# Tuning a minibinder against a HAD family phosphatase

The target is a HAD family phosphatase from a Rhodobiaceae bacterium.

Target sequence: MSAIRSIVFDVGHVLIDWQPVAFFRTLIADPERHAFFAREVVPLSWHGEQDRGRPIAQAVAERQAEYPEFAEQIAAYYDRWLETIPGAIDGMPELIQDLRASGYPIHAITNFSAELWPMTVEAYPFLGAFDTAVVSGEVGLIKPDPAIYRVLLDRTGDRPEQCVFIDDRQANIDAAAALGFDAIRFVGQPALRHELEERGLLRGSKTLDGGA

Starting binder sequence: SDEEVEALREMLLEELEEMREDIYKAGNLAFNPGGADMIDEIDEMIELIKQFLPEELIAFIRQMLNQ

Co-folded model of the target and the binder:
């Protein structure tokens, strides 16, 4: 078993609480129109093309032409992007700090728009702590395509078996595991902390003896 | 009632999780782009179902049944 050298995080639903459906509720009070909007007008598959690199202005203008009655709501998705994120996932900023204090470089592989990423990091400064962040919209590759994981490995110089990879989506986990990552499916901070402690990557106490 | 809707939500999520697991176990992702598209559709439905209020979930289900 290779010694773990670094920890690689997904961002959405692991580090930040992304809730676009709740945000859409602030735009559309009628449940029928809300459900239609979320399912047909701005589905995750449409949003995912921005994660692949489609320019937001192009995506918004094209979708507004298809659904002119939702033109304001479509624009609001990205004009008010940070409102889709109520906050960081409880305990995850602290976990990142604890891992860094234990001496581990922290990296990210995130399916995220290149245009939205900088403002998100500005709003959540703990996301600025990544030693390497591979953003799908910047590289034109998206999880679970093996190529995006290789971008991380090329940039860090790590072998996959030296990396823990944490993501909430099974397809992303399977792709990482197939490449040799030590992949952990994220189901919450307490479970993840336990998994990391079992691997010896965290101490159970913050008290450090000065002993050599 | 809201209790009945929450029971329905849990049943739908469990059913979708089982469907996703069956597709993964079949190995369809390696040979079949349609399998990857199915996983994406299932994952999208799971995300929506988790975030809907009771009345929105009922509206979503009704729209799905009418297709």
């Amino acid at each position: 078993m290779s010694a773990i050298r670094s920890i690689v995080f997904d961002v959405g639903h692991v580090l930040i609480d992304w809730q676009p459906v709740a945000f859409f509720r602030t735009l559309i009070a009628d449940p029928e129109r809300h459900a239609f909007f979320a399912r047909e007008v701005v589905p995750l598959s449409w949003h995912g093309e921005q994660d692949r690199g489609r320019p937001i202005a192009q995506a918004v203008a094209e979708r507004q032409a298809e659904y002119p009655e939702f033109a304001e709501q479509i624009a609001a998705y990205y004009d008010r992007w940070l409102e889709t994120i109520p906050g960081a996932i409880d305990g995850m900023p602290e976990l990142i700090q604890d891992l860094r204090a234990s001496g581990y470089p922290i990296h990210a592989i995130t399916n995220f728009s290149a245009e939205l990423w900088p403002m998100t990091v500005e709003a959540y400064p703990f996301l600025g702590a990544f030693d390497t962040a591979v953003v799908s919209g910047e590289v034109g590759l998206i999880k679970p395509d093996p190529a995006i994981y290789r971008v991380l490995l090329d940039r860090t110089g790590d072998r996959p078996e030296q990396c823990v990879f944490i993501d909430d989506r099974q397809a992303n986990i399977d792709a990482a595991a197939a490449l040799g990552f030590d992949a952990i499916r994220f189901v919450g901070q307490p479970a993840l902390r336990h998994e990391l402690e079992e691997r010896g990557l965290l101490r159970g106490s913050k008290t450090l003896d000065g002993g050599a | 009632s809201d209790e009945e809707v929450e029971a329905l939500r849990e049943m739908l999520l469990e059913e979708l999780e089982e469907m996703r697991e069956d597709i993964y176990k079949a190995g369809n992702l390696a040979f079949n782009p349609g399998g990857a598209d199915m996983i994406d559709e299932i994952d999208e439905m799971i995300e929506l179902i988790k975030q809907f209020l009771p009345e929105e979930l009922i509206a979503f289900i009704r729209q799905m049944l009418n297709q």

All structures and outcomes here are computed predictions, and none comes from a laboratory measurement.

## Mutant 1

Changing binder leucine 48 to isoleucine and phenylalanine 60 to tyrosine increases predicted affinity over the starting design. In the binder's second helix, Leu48 lies against target Ala38 and Arg39, whereas Ile48 meets Val21 and Leu44, nonpolar partners that suit its branched side chain. In the third helix, Tyr60 rests on target Arg39 just as Phe60 does. Nearby, binder Gln51 gains contact with target Gln19 and a hydrogen bond to the backbone of Ala22, while binder Glu47 settles against target His13.

Neither mutation can be credited alone. Both carry forward, and this mutant becomes the incumbent, the best design so far.

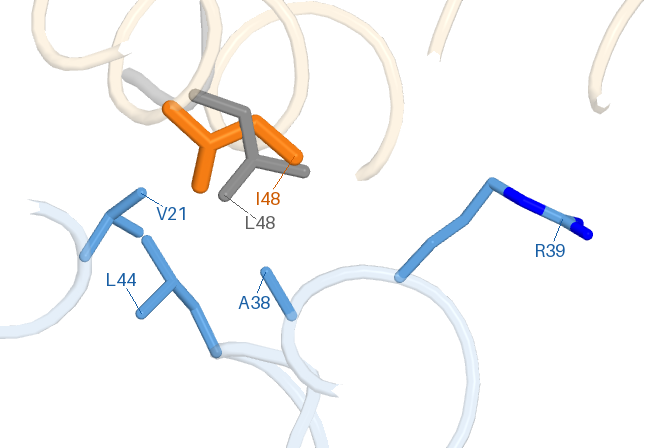
Leucine 48 to isoleucine near target Val21, Ala38, Arg39 and Leu44, with the old side chain gray, the new one orange and target residues blue. Here and below, any dashes link polar atoms that lie close in one sampled model; the description keeps to bonds found in a majority of the models.

## Mutant 2

With binder glutamate 47 to valine and glutamine 51 to tryptophan, the modelled interface deteriorates sharply. Both positions lie in the second helix. In the incumbent, Glu47 hydrogen-bonds to target His13 and touches Leu44, while Gln51 hydrogen-bonds to the backbone of target Val21 and Ala22.

Valine cannot form side-chain hydrogen bonds, and tryptophan may be too bulky for the glutamine's place. These remain guesses, because the mutant cannot be placed reliably on the target. The incumbent stays.

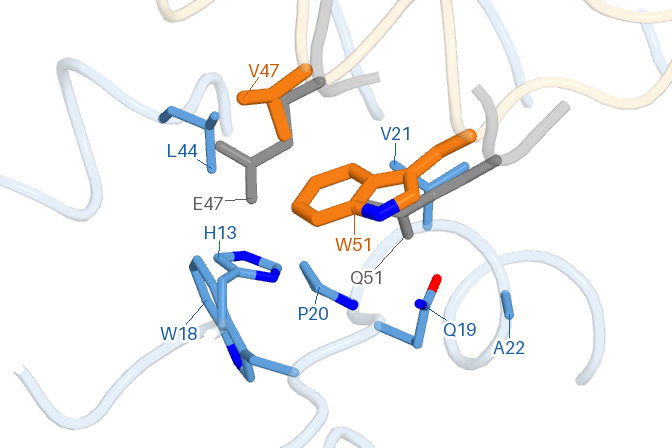
Glutamine 51 to tryptophan and glutamate 47 to valine, with target His13, Trp18 through Ala22, and Leu44.

## Mutant 3

Predicted affinity decreases when the binder takes alanine 59 to phenylalanine. In the third helix, Ala59 sits against target Glu32, and the larger ring reaches Pro31 as well. However, binder Arg62 loses its salt bridge to Glu32, and binder Gln63 loses its hydrogen bond to that side chain. Binder Ile48 also leaves target Val21.

The ring probably crowds the polar network around Glu32, at a cost that its added contact does not repay. Ala59 is kept.

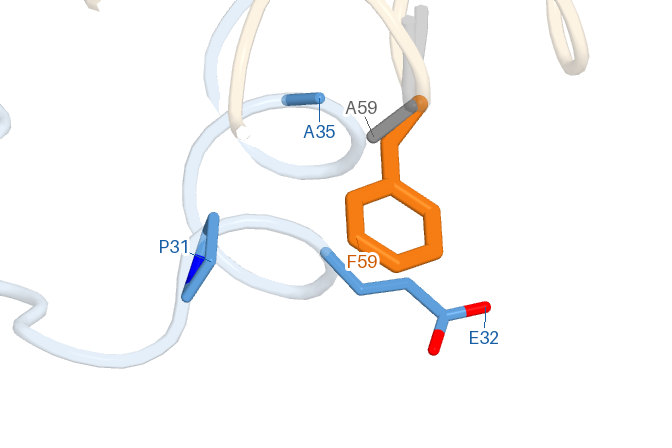
Alanine 59 to phenylalanine beside target Pro31, Glu32 and Ala35.

## Mutant 4

Binder glutamate 47 to glycine, together with alanine 59 to glycine, brings a large decrease in predicted affinity. The mutations remove the side chains that meet target His13 and Leu44 in one place and Glu32 in the other. Glycine also tends to destabilize helices, and here it enters both the second and the third. Either effect could matter, but no dependable model of the complex emerges to tell them apart. Neither mutation is retained.

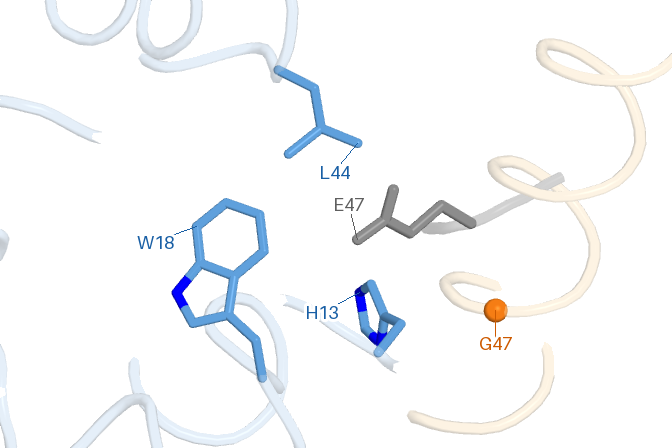
Glutamate 47 to glycine near target His13, Trp18 and Leu44.

## Mutant 5

Binder glutamine 67 to aspartate leaves predicted affinity essentially unchanged. Gln67, the binder's last residue, lies beyond the third helix and only grazes target Arg39. Aspartate forms a salt bridge with that arginine, but it also brings negative charge close to target Glu40, and binder Gln63 loses its own hydrogen bond to Arg39. The gain and the costs plausibly cancel, and the incumbent stands.

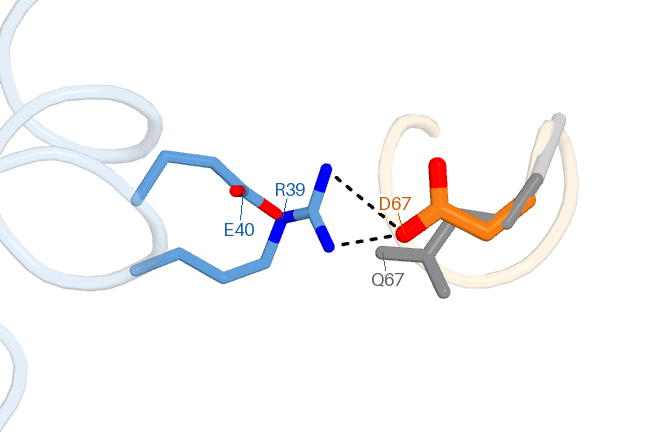
Glutamine 67 to aspartate with target Arg39 and Glu40.

## Mutant 6

The modelled interface holds about level with binder phenylalanine 52 to valine and glutamine 63 to leucine. From the loop between the second and third helices, Phe52 contacts target Val21, His34, Ala35 and Ala38, while the smaller valine hardly reaches the surface. In the third helix, Leu63 lies along target Phe36 and Arg39 but gives up the glutamine's hydrogen bonds to Glu32, Phe36 and Arg39.

So much lost contact might be expected to hurt. Either these interactions are dispensable or one mutation offsets the other. The incumbent is unchanged.

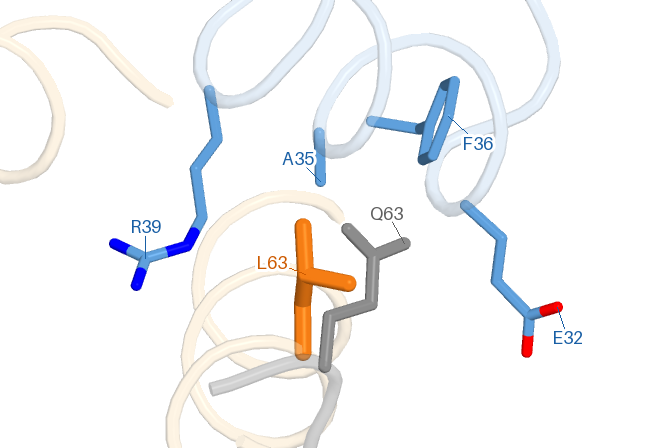
Glutamine 63 to leucine among target Glu32, Ala35, Phe36 and Arg39.

## Mutant 7

Changing binder glutamine 51 to serine decreases predicted affinity. Serine still touches target Val21 and keeps the hydrogen bond from the binder backbone to target Arg25. It loses the contact with Gln19 and the hydrogen bonds to the backbone of Val21 and Ala22. Being polar is apparently not enough here: the side chain seems to need glutamine's reach to find those backbone groups. Gln51 remains.

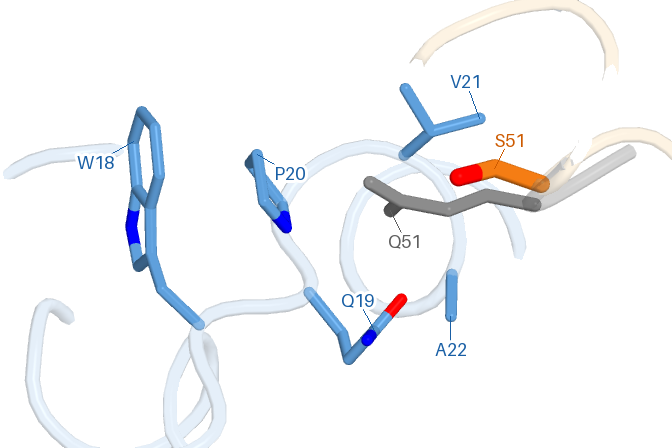
Glutamine 51 to serine beside target Trp18, Gln19, Pro20, Val21 and Ala22.

## Mutant 8

For binder phenylalanine 52 to leucine, predicted affinity increases. Leucine gives up the ring's close contacts in this loop position and only brushes target Val21, Arg25 and His34. Elsewhere, binder Ala59 gains contact with target Pro31 and binder Gln63 with Arg39, although binder Ile48 loses target Leu44.

Removing the ring may let the third helix settle more comfortably, but the contacts do not fully explain the result. Valine shows similar shifts in mutant 6 without a net gain, though it is paired there with another mutation. Leu52 carries forward in the new incumbent.

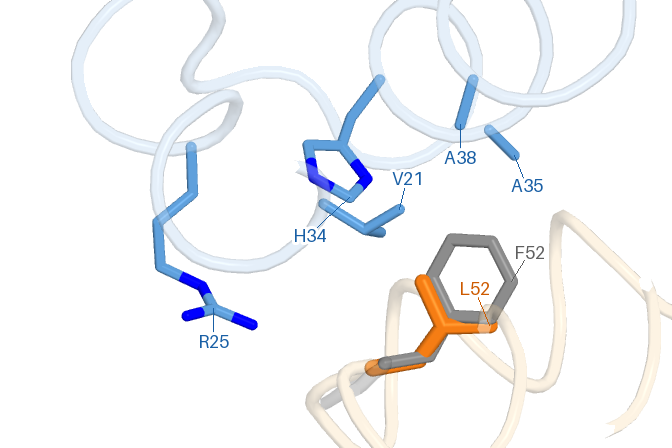
Phenylalanine 52 to leucine near target Val21, Arg25, His34, Ala35 and Ala38.

## Mutant 9

The modelled interface deteriorates with binder leucine 53 to lysine and alanine 59 to serine. Leu53, in the same loop as Leu52, leans on target Arg25. Lysine keeps that contact but sets one positive charge beside another. Ser59 retains target Glu32 while losing Pro31, and serine is less favorable than alanine in a helix. Repulsion, weaker packing or both could be responsible, and both mutations are dropped.

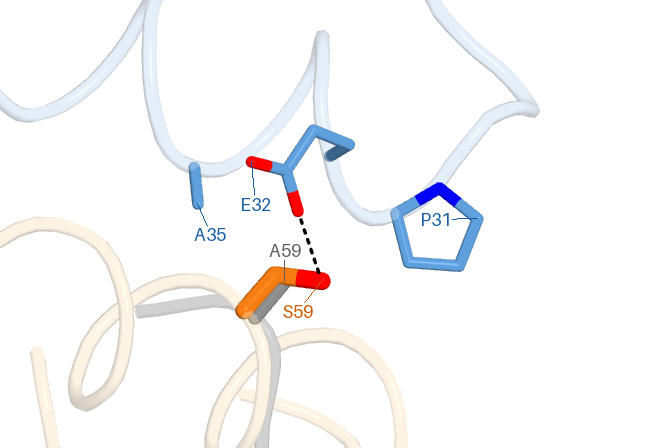
Alanine 59 to serine beside target Pro31, Glu32 and Ala35.

## Mutant 10

With binder glutamate 47 to phenylalanine and leucine 53 to alanine, predicted affinity increases greatly. Phe47 gives up the hydrogen bond to target His13, but it keeps contact with His13 and Leu44 and extends to Trp18 and Pro20. These rings and nonpolar side chains make a natural setting for an aromatic residue. Ala53 largely withdraws from target Arg25, and binder Gln51 adds contact with target Ala22.

Filling the patch around Trp18 is the likeliest explanation, and valine and glycine would be too small to do so. Still, neither mutation is tested alone. Both carry forward into the new incumbent.

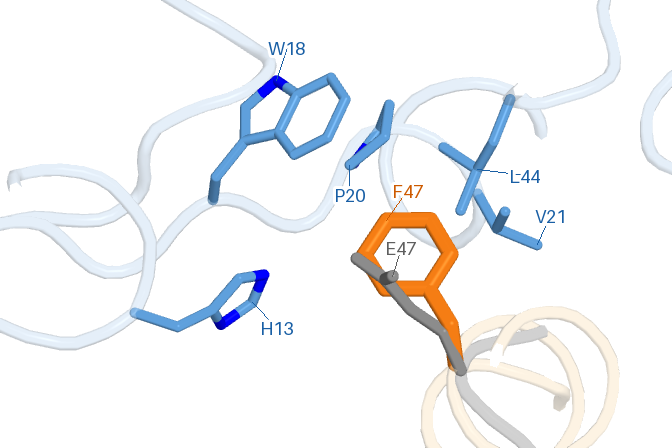
Glutamate 47 to phenylalanine among target His13, Trp18, Pro20, Val21 and Leu44.

## Mutant 11

Binder aspartate 43 to tyrosine, combined with glutamine 67 to aspartate, makes no appreciable difference to predicted affinity. In the second helix, Asp43 forms a salt bridge with target Arg169, which tyrosine trades for packing against Arg169 and Leu44. Asp67 again pairs with target Arg39 while sitting near Glu40. Since that mutation is neutral in mutant 5, the trade at position 43 is probably about even too. The incumbent stays.

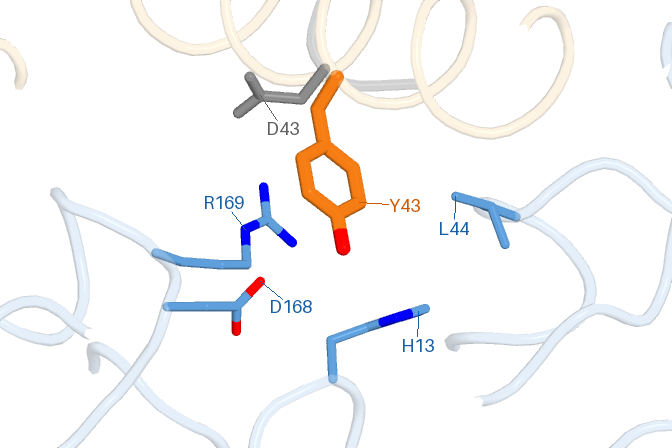
Aspartate 43 to tyrosine with target His13, Leu44, Asp168 and Arg169.

## Mutant 12

Predicted affinity stays about the same with binder asparagine 28 to lysine. Asn28, in the first helix, has no consistent partner on the target. Lysine makes only glancing contact with target Asp174, which binder Tyr24 now also touches. The opposite charges form no salt bridge, perhaps because they are exposed at the edge of the interface. The mutation is not adopted.

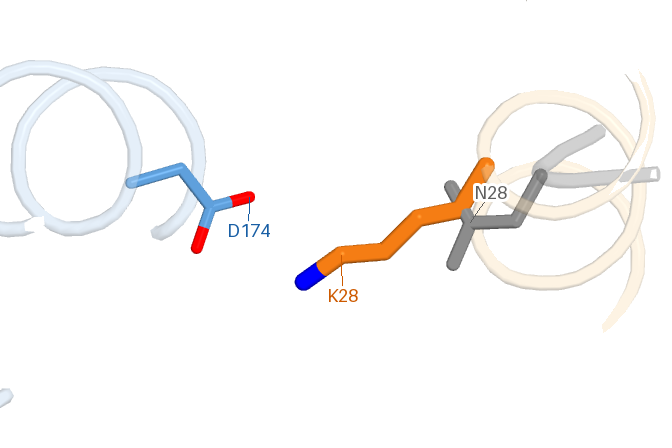
Asparagine 28 to lysine near target Asp174.

## Mutant 13

When the binder takes glutamine 51 to alanine, the modelled interface deteriorates. Like serine, alanine keeps contact with target Val21 and the backbone hydrogen bond to Arg25, but loses Gln19 and the hydrogen bonds to the backbone of Val21 and Ala22. Binder Phe47 picks up target Val21 as binder Ile48 lets go of it.

Alanine suits helices well, so this second loss points to the glutamine's own interactions as the missing ingredient. The incumbent keeps Gln51.

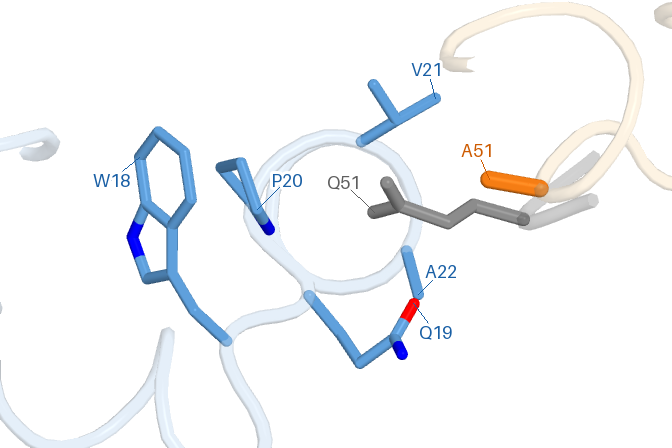
Glutamine 51 to alanine beside target Trp18, Gln19, Pro20, Val21 and Ala22.

## Mutant 14

Binder arginine 20 to lysine and aspartate 40 to glutamate together leave the modelled interface neither better nor worse. Arg20, in the first helix, lies near the like charge of target Arg185, and Asp40, in the second, forms a salt bridge with target Arg169. Neither replacement has a lasting contact with the target. Relief of a repulsion may balance loss of an attraction, or both may matter little. The incumbent remains.

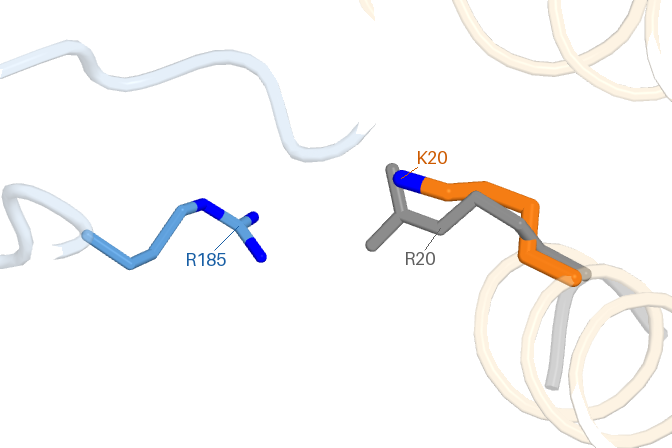
Arginine 20 to lysine near target Arg185.

## Mutant 15

Changing binder methionine 64 to valine has little effect on predicted affinity. Late in the third helix, Met64 rests against target Arg39, which the shorter valine scarcely reaches. That contact seems to contribute little, possibly because binder Tyr60 and Gln63 also meet this arginine. Met64 is retained.

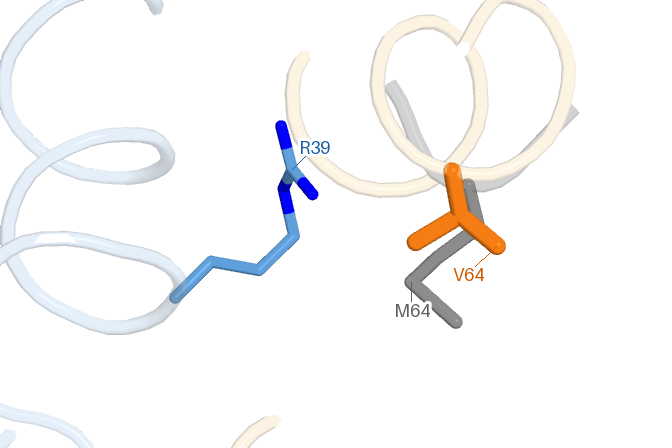
Methionine 64 to valine beside target Arg39.

## Mutant 16

Pairing binder methionine 64 to valine with glutamine 67 to aspartate leaves predicted affinity steady. This time Val64 does lie against target Arg39. Asp67 makes its salt bridge to Arg39, again close to target Glu40 and, as in mutant 5, with the loss of binder Gln63's hydrogen bond to the arginine. Mutations that are neutral separately show no added benefit together, so the incumbent holds.

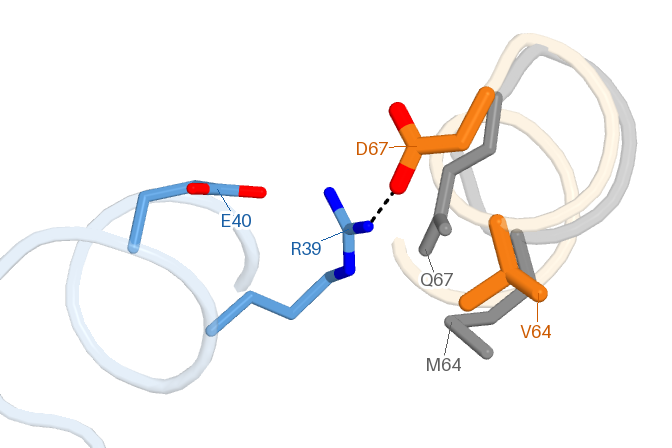
Glutamine 67 to aspartate and methionine 64 to valine, with target Arg39 and Glu40.

## The final design

The best design overall is mutant 10, with a confidently modelled interface and far higher predicted affinity than the starting binder. It carries glutamate 47 to phenylalanine, leucine 48 to isoleucine, phenylalanine 52 to leucine, leucine 53 to alanine and phenylalanine 60 to tyrosine.

Final binder sequence: SDEEVEALREMLLEELEEMREDIYKAGNLAFNPGGADMIDEIDEMIFIIKQLAPEELIAYIRQMLNQ

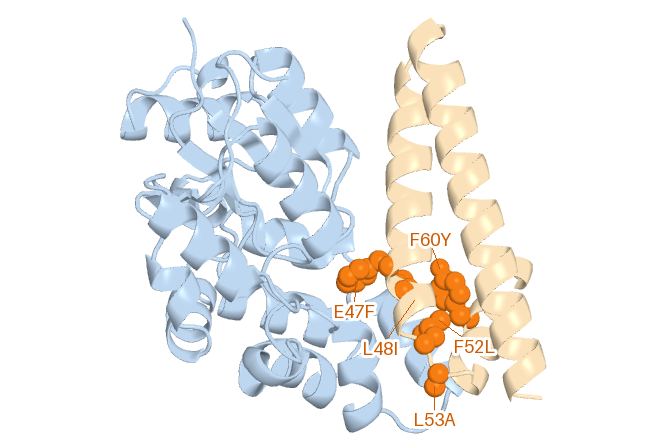
The final complex, with the target pale blue, the binder pale orange and side chains that differ from the start shown as orange spheres.

## What this target wants from a binder

On the binder's second helix, the predictions favor an aromatic side chain at position 47, against target His13, Trp18, Pro20 and Leu44, and isoleucine at 48, beside target Val21. Each arrives with another mutation, so their individual shares are uncertain. The clearest preference is for glutamine at 51, which hydrogen-bonds to the backbone of target Val21 and Ala22. In the following loop, leucine is favored over phenylalanine at 52, and alanine is enough at 53.

On the third helix, the predictions favor a small alanine at 59, against target Pro31 and Glu32, leaving room for binder Arg62 and Gln63 to bond with Glu32. Binder Tyr60 covers target Arg39. Binder Glu44 against target Pro43 and Leu44, and binder Glu56 paired with target Arg25, also support the modelled interface, though neither is varied.

The predictions argue against shortening Gln51 or placing a bulky ring at 59. With less certainty, because the mutations come in pairs, they also disfavor valine or glycine at 47, tryptophan at 51, glycine or serine at 59, and a positive charge at 53 beside target Arg25. The changes tried at binder positions 20, 28, 40, 43, 64 and 67 bring no predicted gain, even when they add a salt bridge.